User: The target is an Hsp20/alpha crystallin family protein from Acidobacteriota, possibly a single domain of it: MARSINRHFQFVGSSKDVRSGQLWYPAADVYQTPDGWVVKVELAGVSAEDVEIEIDGNVLHIAGCRKDRSCSTGVSYQQMEISYSNFEKTLKFPAIIDGAQVEHEFENGLLIIHLHKRS

The starting design is an 86-residue minibinder: ESELEKAVKKLKKEIKDFLMEHDEEISKPGPKHVEIKIGGHRIIFLFEVKKEVSKKNRGKYRRRLFRRLFRFFKRPIIRIFRREQQ

Backbone model:
Amino acid sequence: MARSINRHFQFVGSSKDVRSGQLWYPAADVYQTPDGWVVKVELAGVSAEDVEIEIDGNVLHIAGCRKDRSCSTGVSYQQMEISYSNFEKTLKFPAIIDGAQVEHEFENGLLIIHLHKRS
Amino acid sequence: ESELEKAVKKLKKEIKDFLMEHDEEISKPGPKHVEIKIGGHRIIFLFEVKKEVSKKNRGKYRRRLFRRLFRFFKRPIIRIFRREQQ
Repeated sequence: MARSINRHFQFVGSSKDVRSGQLWYPAADVYQTPDGWVVKVELAGVSAEDVEIEIDGNVLHIAGCRKDRSCSTGVSYQQMEISYSNFEKTLKFPAIIDGAQVEHEFENGLLIIHLHKRS
Repeated sequence: ESELEKAVKKLKKEIKDFLMEHDEEISKPGPKHVEIKIGGHRIIFLFEVKKEVSKKNRGKYRRRLFRRLFRFFKRPIIRIFRREQQ
């Protein structure tokens, strides 16, 4: 049941972050609920205002930018492994979602998107 | 004016009208969203008001929120316009 749902969610562009700047691809979970879907996206350090959500048919597209707000003068960076660049995630659903009611919350570095079917 | 310039001008007016019409609601605590539909695409800006905005500060708050919304929605309008020219 839950395992077959993962086959309908396609991960797009995860290997294509190379040339015009780094693009990173956050991890995401999708749960089906009685009245729709819940999407969790790992976006530690990302502000809600820097996230774009687009819904088109059965596709949820999430894109944005993670900004390094600690970048100040007078420091010497010793090790830098966190990606501060644009990100994207595309999720395809087995149903049309462009009429869904959307609610969100940010919690502990997670963006949680609730998609509720219209009654 | 080009069709893109007309769309950007319309965006500014729509954001301005929305913020004035919903001034009280956007100033109260809680999760909020603003949605624009461009062609068949729903573009959604999410934000949260953690603390009620006092009447004294509403003008400044609206101007800041206007800039955030405009910056946010301008990019997808340009993207969708370019896609439709193909």

What is the site like?

Advisor: It lies mostly on strands. The target's stretch from Ala48 to Asp56 mixes acidic residues (Glu49, Asp50, Glu52, Glu54, Asp56) with hydrophobic ones (Val51, Ile53, Ile55). Nearby are its Ile97 to Ala100 loop and the strand residues Val102, His104 and Leu111. All structures and binding changes here are computed, not measured.

User: What does the binder mutation Ile44→Glu do?

Advisor: Ile44 sits in the binder's second strand, with unknown contacts because the starting design cannot be placed reliably on the target. The mutation is predicted to impair binding. The variant's placement is also uncertain, so contacts offer no explanation.

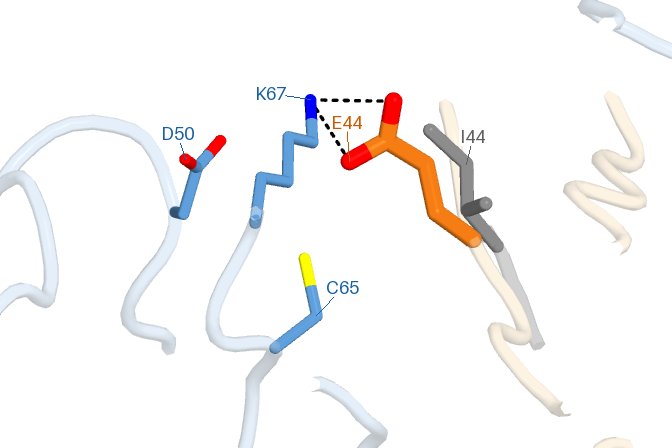
Ile44→Glu, with the old binder laid onto the new pose: old side chain gray, new one orange, and target Asp50, Cys65 and Lys67 blue. In every panel, a dashed line is a polar contact in that particular model; the text goes by what most predictions agree on, which may be fewer bonds.

User: And Ile44→Ala?

Advisor: The comparison is again with the start, where Ile44 has no defined partners. Computed binding goes down, with no dependable structure to say why.

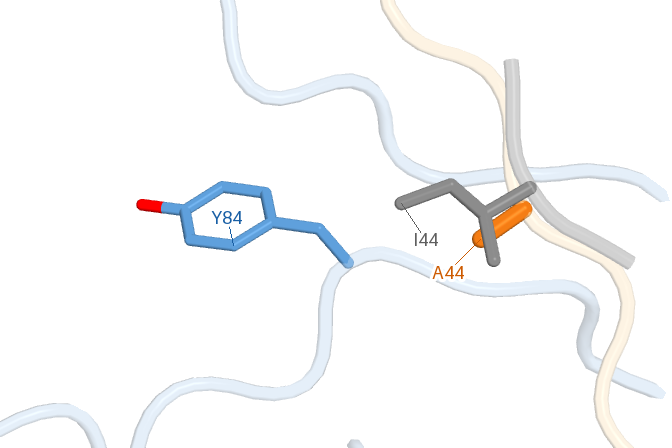
Ile44→Ala with target Tyr84, the old binder laid onto the new pose.

User: What about Leu46→Asn?

Advisor: Leu46 lies on the same binder strand, its contacts likewise unresolved. Predicted binding is reduced. Losing a hydrophobic side chain may matter, but neither design has a trustworthy pose to support that. The start remains the incumbent, meaning the best design so far.

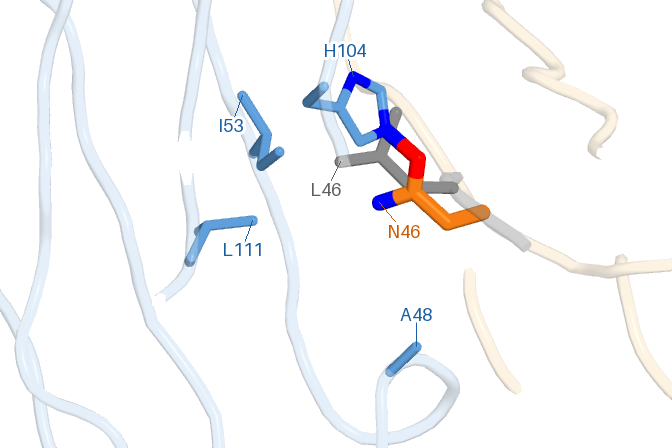
Leu46→Asn with target Ala48, Ile53, His104 and Leu111.

User: How does Phe72→Arg fare?

Advisor: Phe72 is in the binder's second helix, with no assignable contacts. The mutation is predicted to improve binding, and this variant becomes the incumbent. The binder now has a defined pose, with Arg72 just grazing target Glu49, Asp50, Glu52 and Cys65. A positive charge probably suits this acidic patch better than an aromatic ring, even without a close salt bridge.

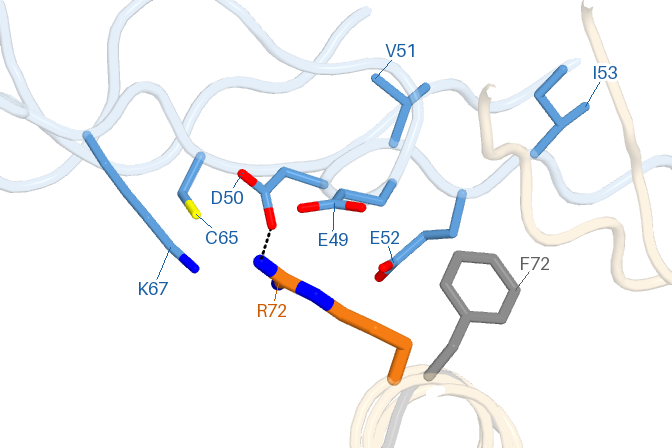
Phe72→Arg with target residues including Glu49, Asp50, Glu52 and Cys65.

User: What does Ile44→Ala do on this background?

Advisor: Ile44 now hydrogen bonds backbone to backbone with target Ile53 and rests against target Ile53 and Val102. Computed binding goes down sharply, and the pose becomes uncertain. Alanine has the same backbone groups, so the likely loss is the hydrophobic bulk that supports the strand pairing.

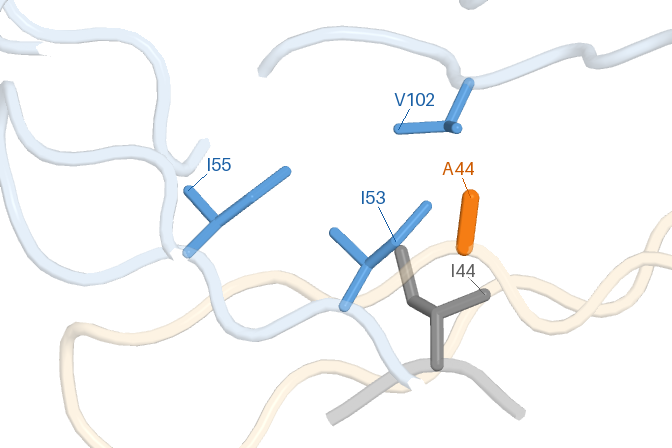
Ile44→Ala with target Ile53, Ile55 and Val102, the variant laid onto the earlier pose.

User: And Arg42→His?

Advisor: Arg42, in the binder's second strand, pairs its backbone with target Ile55, lies against that residue, and hydrogen bonds to the backbone of target Asp98 and Ala100. Predicted binding is reduced, and no reliable pose emerges. Histidine is probably too short to reach that loop as arginine does. Arg42 stays.

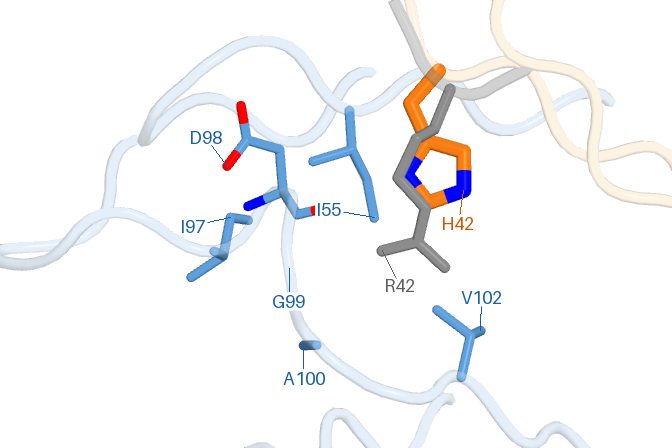
Arg42→His with target Ile55, Val102 and the Ile97 to Ala100 loop.

User: What happens with Phe45→Val?

Advisor: Phe45, on the same strand, only brushes target Val51 and Glu52. Computed binding goes up, and the mutation joins Arg72 in the incumbent. Val45 makes the same light contacts. Elsewhere, binder Arg72 gains a salt bridge to target Glu49, while binder Phe47 loses its contact with that glutamate and binder Arg79 its salt bridge to target Glu54. These mixed shifts do not settle the cause, though a compact, beta-branched residue may suit the strand.

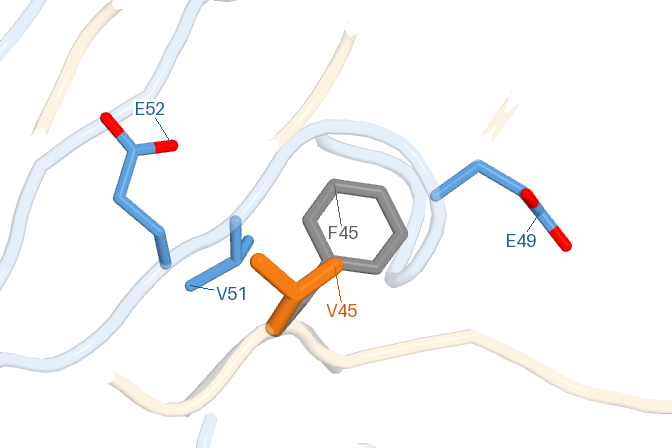
Phe45→Val with target Glu49, Val51 and Glu52.

User: What about Glu48→Asp?

Advisor: Binder Glu48, further along that strand, hydrogen bonds through its backbone to target Glu49. The mutation is predicted to impair binding severely, and the variant cannot be placed with confidence. A backbone contact does not explain such sensitivity. Aspartate keeps the charge but is shorter and generally less suited to strands, which might disturb the local shape.

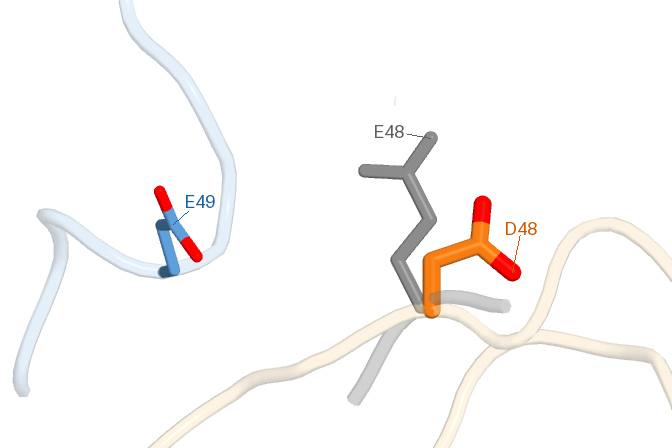
Glu48→Asp with target Glu49.

User: How does Ile44→Ala behave with Val45 present?

Advisor: Ile44 still pairs with the backbone of target Ile53 and contacts target Ile53 and Val102. Predicted binding is greatly reduced, and the pose is again lost. The neighboring valine apparently cannot make up for the missing bulk.

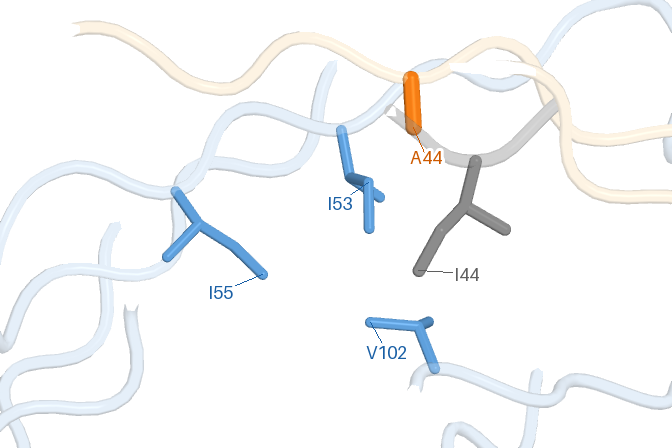
Ile44→Ala with target Ile53, Ile55 and Val102.

User: The next round is Ile43→Phe. What does it do?

Advisor: Ile43, also in the second strand, has only marginal contact with target Ile53. Computed binding goes down, so the incumbent stands. Phe43 leans on target Glu54, and binder His33 and Arg72 gain hydrogen bonds to the backbones of target Val102 and Ala48, respectively. These gains leave the result unexplained: added contacts need not mean better predicted binding.

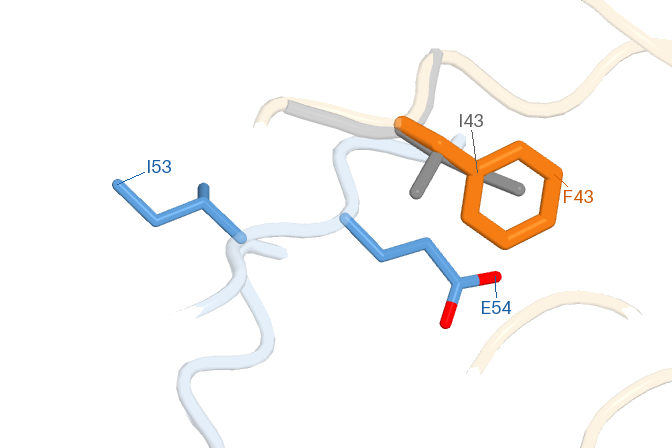
Ile43→Phe with target Ile53 and Glu54.

User: And Ile44→Leu?

Advisor: Ile44 has its backbone bond to target Ile53 and nestles against target Ile53 and Val102. Predicted binding is improved, and Leu44 is carried forward. Its partners are the same, so the contacts alone do not account for the gain. Leucine keeps the hydrophobic volume that alanine and glutamate lack, and its different branching may fit this surface better.

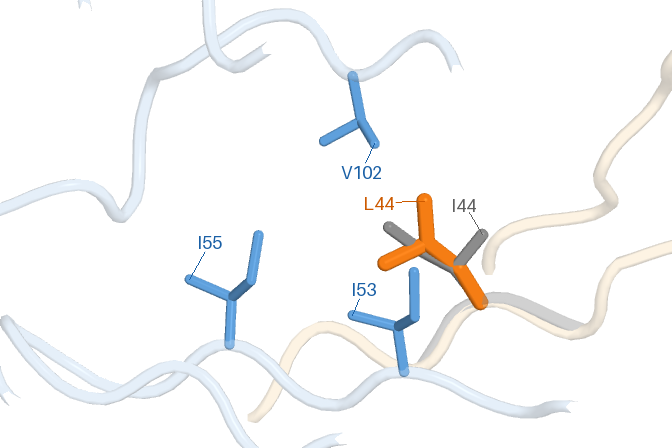
Ile44→Leu with target Ile53, Ile55 and Val102.

User: What comes of His41→Arg?

Advisor: His41, in the binder's second strand, hydrogen bonds to target Glu54 and lies against both it and target Asp56. Predicted binding is essentially unchanged, and the incumbent keeps histidine. Arg41 contacts both acids and forms salt bridges with them. The cost of desolvating and ordering a long, charged side chain may cancel that attraction.

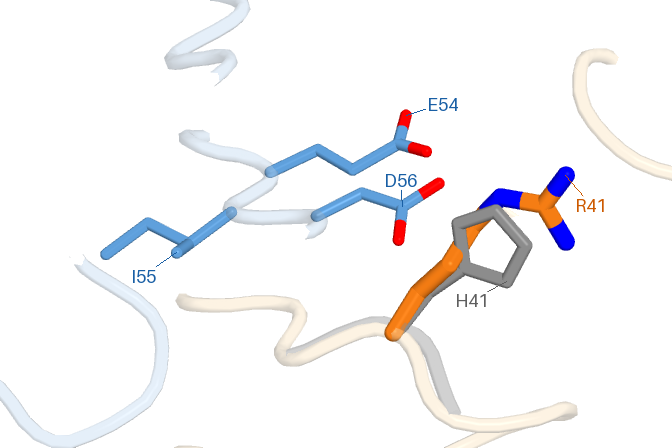
His41→Arg with target Glu54, Ile55 and Asp56.

User: What about His33→Gln?

Advisor: His33 belongs to the binder's first strand and scarcely reaches target Val102. Computed binding goes up, making this variant the incumbent. Gln33 hydrogen bonds to the backbone of target Val102 and to target His104, against which it also rests. Its flexible amide can both donate and accept hydrogen bonds, which probably helps secure this side of the interface.

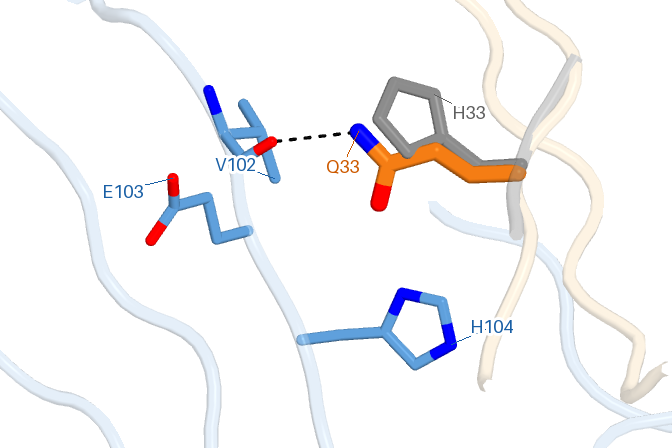
His33→Gln with target Val102, Glu103 and His104.

User: And its neighbor, Lys32→Tyr?

Advisor: Lys32, also in the first strand, makes glancing contact with target His104. The mutation is predicted to impair binding strongly and is not kept. No dependable pose remains, and so light a contact does not explain the drop. Lost positive charge near an acidic target, or a poorly accommodated ring, could contribute.

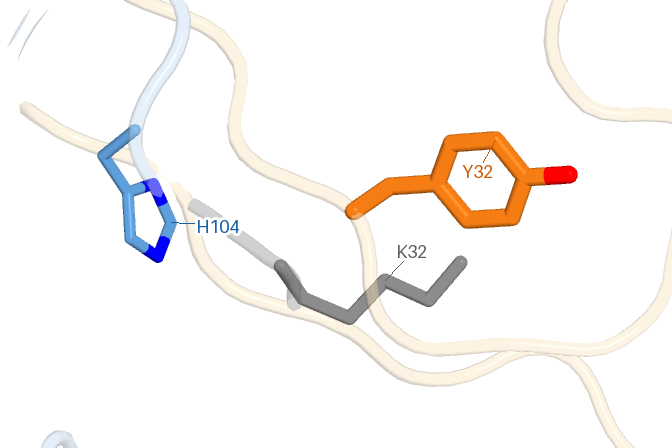
Lys32→Tyr with target His104, the variant laid onto the earlier pose.

User: How does Leu44→Ala fare?

Advisor: Leu44 shares a backbone hydrogen bond with target Ile53 and sits against target Ile53 and Val102. Computed binding goes down steeply, and the binder's placement becomes unreliable. As with the earlier alanine variants here, a methyl group seems too small to cover this hydrophobic patch.

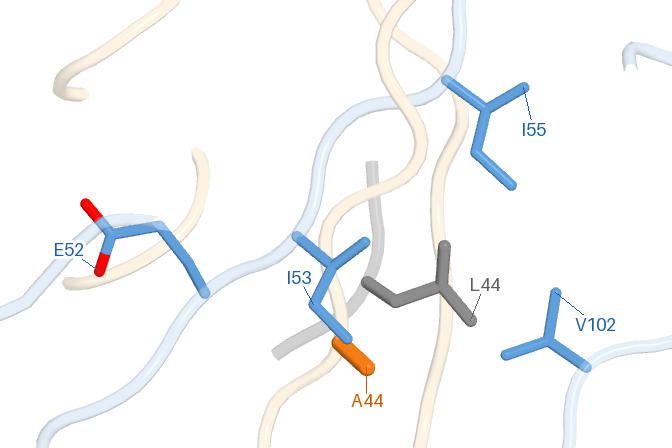
Leu44→Ala with target Glu52, Ile53, Ile55 and Val102, the variant laid onto the earlier pose.

User: And Val45→Ala?

Advisor: Val45 lightly touches target Val51 and Glu52. Predicted binding is reduced, so valine stays. Ala45 keeps those faint contacts, but the binder's helix changes its hold on target Glu52: Arg72 gains a salt bridge to it, Arg79 loses one, and Pro76 no longer rests on it. Since valine outperforms both phenylalanine and alanine, intermediate size and a strong preference for strands may matter more here than direct contact.

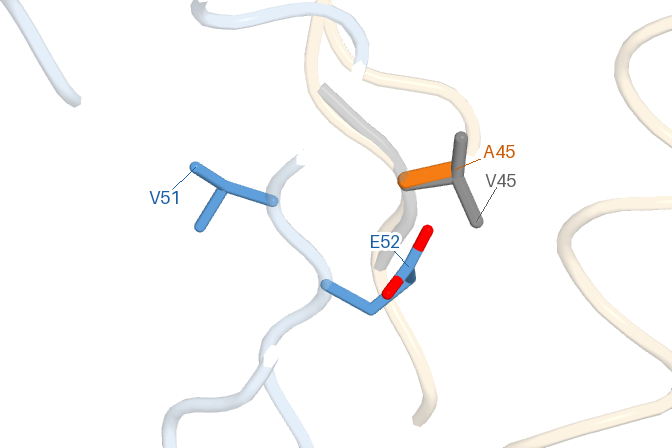
Val45→Ala with target Val51 and Glu52.

User: Which design is best overall?

Advisor: The incumbent, carrying His33→Gln/Ile44→Leu/Phe45→Val/Phe72→Arg. Its predicted binding is greatly improved over the start, and its interface is modelled with confidence.

Its sequence is: ESELEKAVKKLKKEIKDFLMEHDEEISKPGPKQVEIKIGGHRILVLFEVKKEVSKKNRGKYRRRLFRRLFRRFKRPIIRIFRREQQ

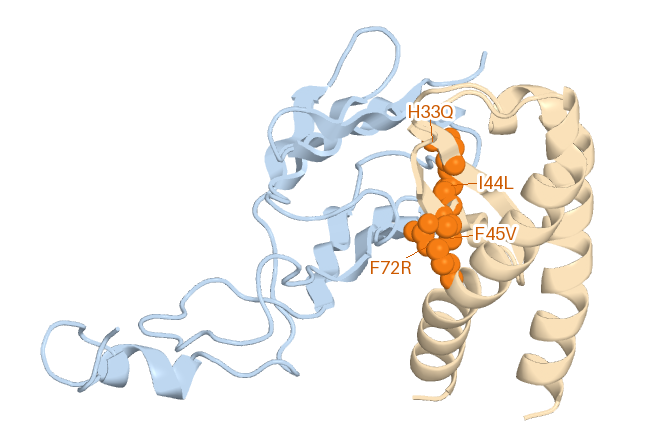
The whole final complex, with the target pale blue, the binder pale orange, and side chains that differ from the start as orange spheres.

User: What does this target want from a binder?

Advisor: The predictions favor a strand that pairs with the target's own, joining the backbones of binder Arg42, Leu44 and Leu46 to target Ile55, Ile53 and Val51, respectively. Binder positions 44 and 46 suit substantial hydrophobic side chains: Leu44 covers target Ile53 and Val102, while Leu46 meets target Ala48, Val51, Ile53, His104 and Leu111. Flanking them, the favored binder residues are a long arginine at 42 to reach the target's loop backbone, glutamine at 33 to bond with target Val102 and His104, and a compact valine at 45.

They also favor a positively charged helix facing the target's acids. Binder Arg68 and Arg72 engage target Glu49, Arg75 and Arg79 form salt bridges with target Glu52, and Arg79 and Arg83 with target Glu54. Of these arginines, only Arg72 is tested by a mutation. Extra charge does not help everywhere, as arginine at binder position 41 brings no predicted gain.

In the binder, the predictions argue most strongly against alanine at 44, aspartate at 48 and tyrosine at 32. They also disfavor glutamate at 44 and asparagine at 46, both judged without a reliable pose, along with histidine at 42, phenylalanine at 43 and alanine at 45.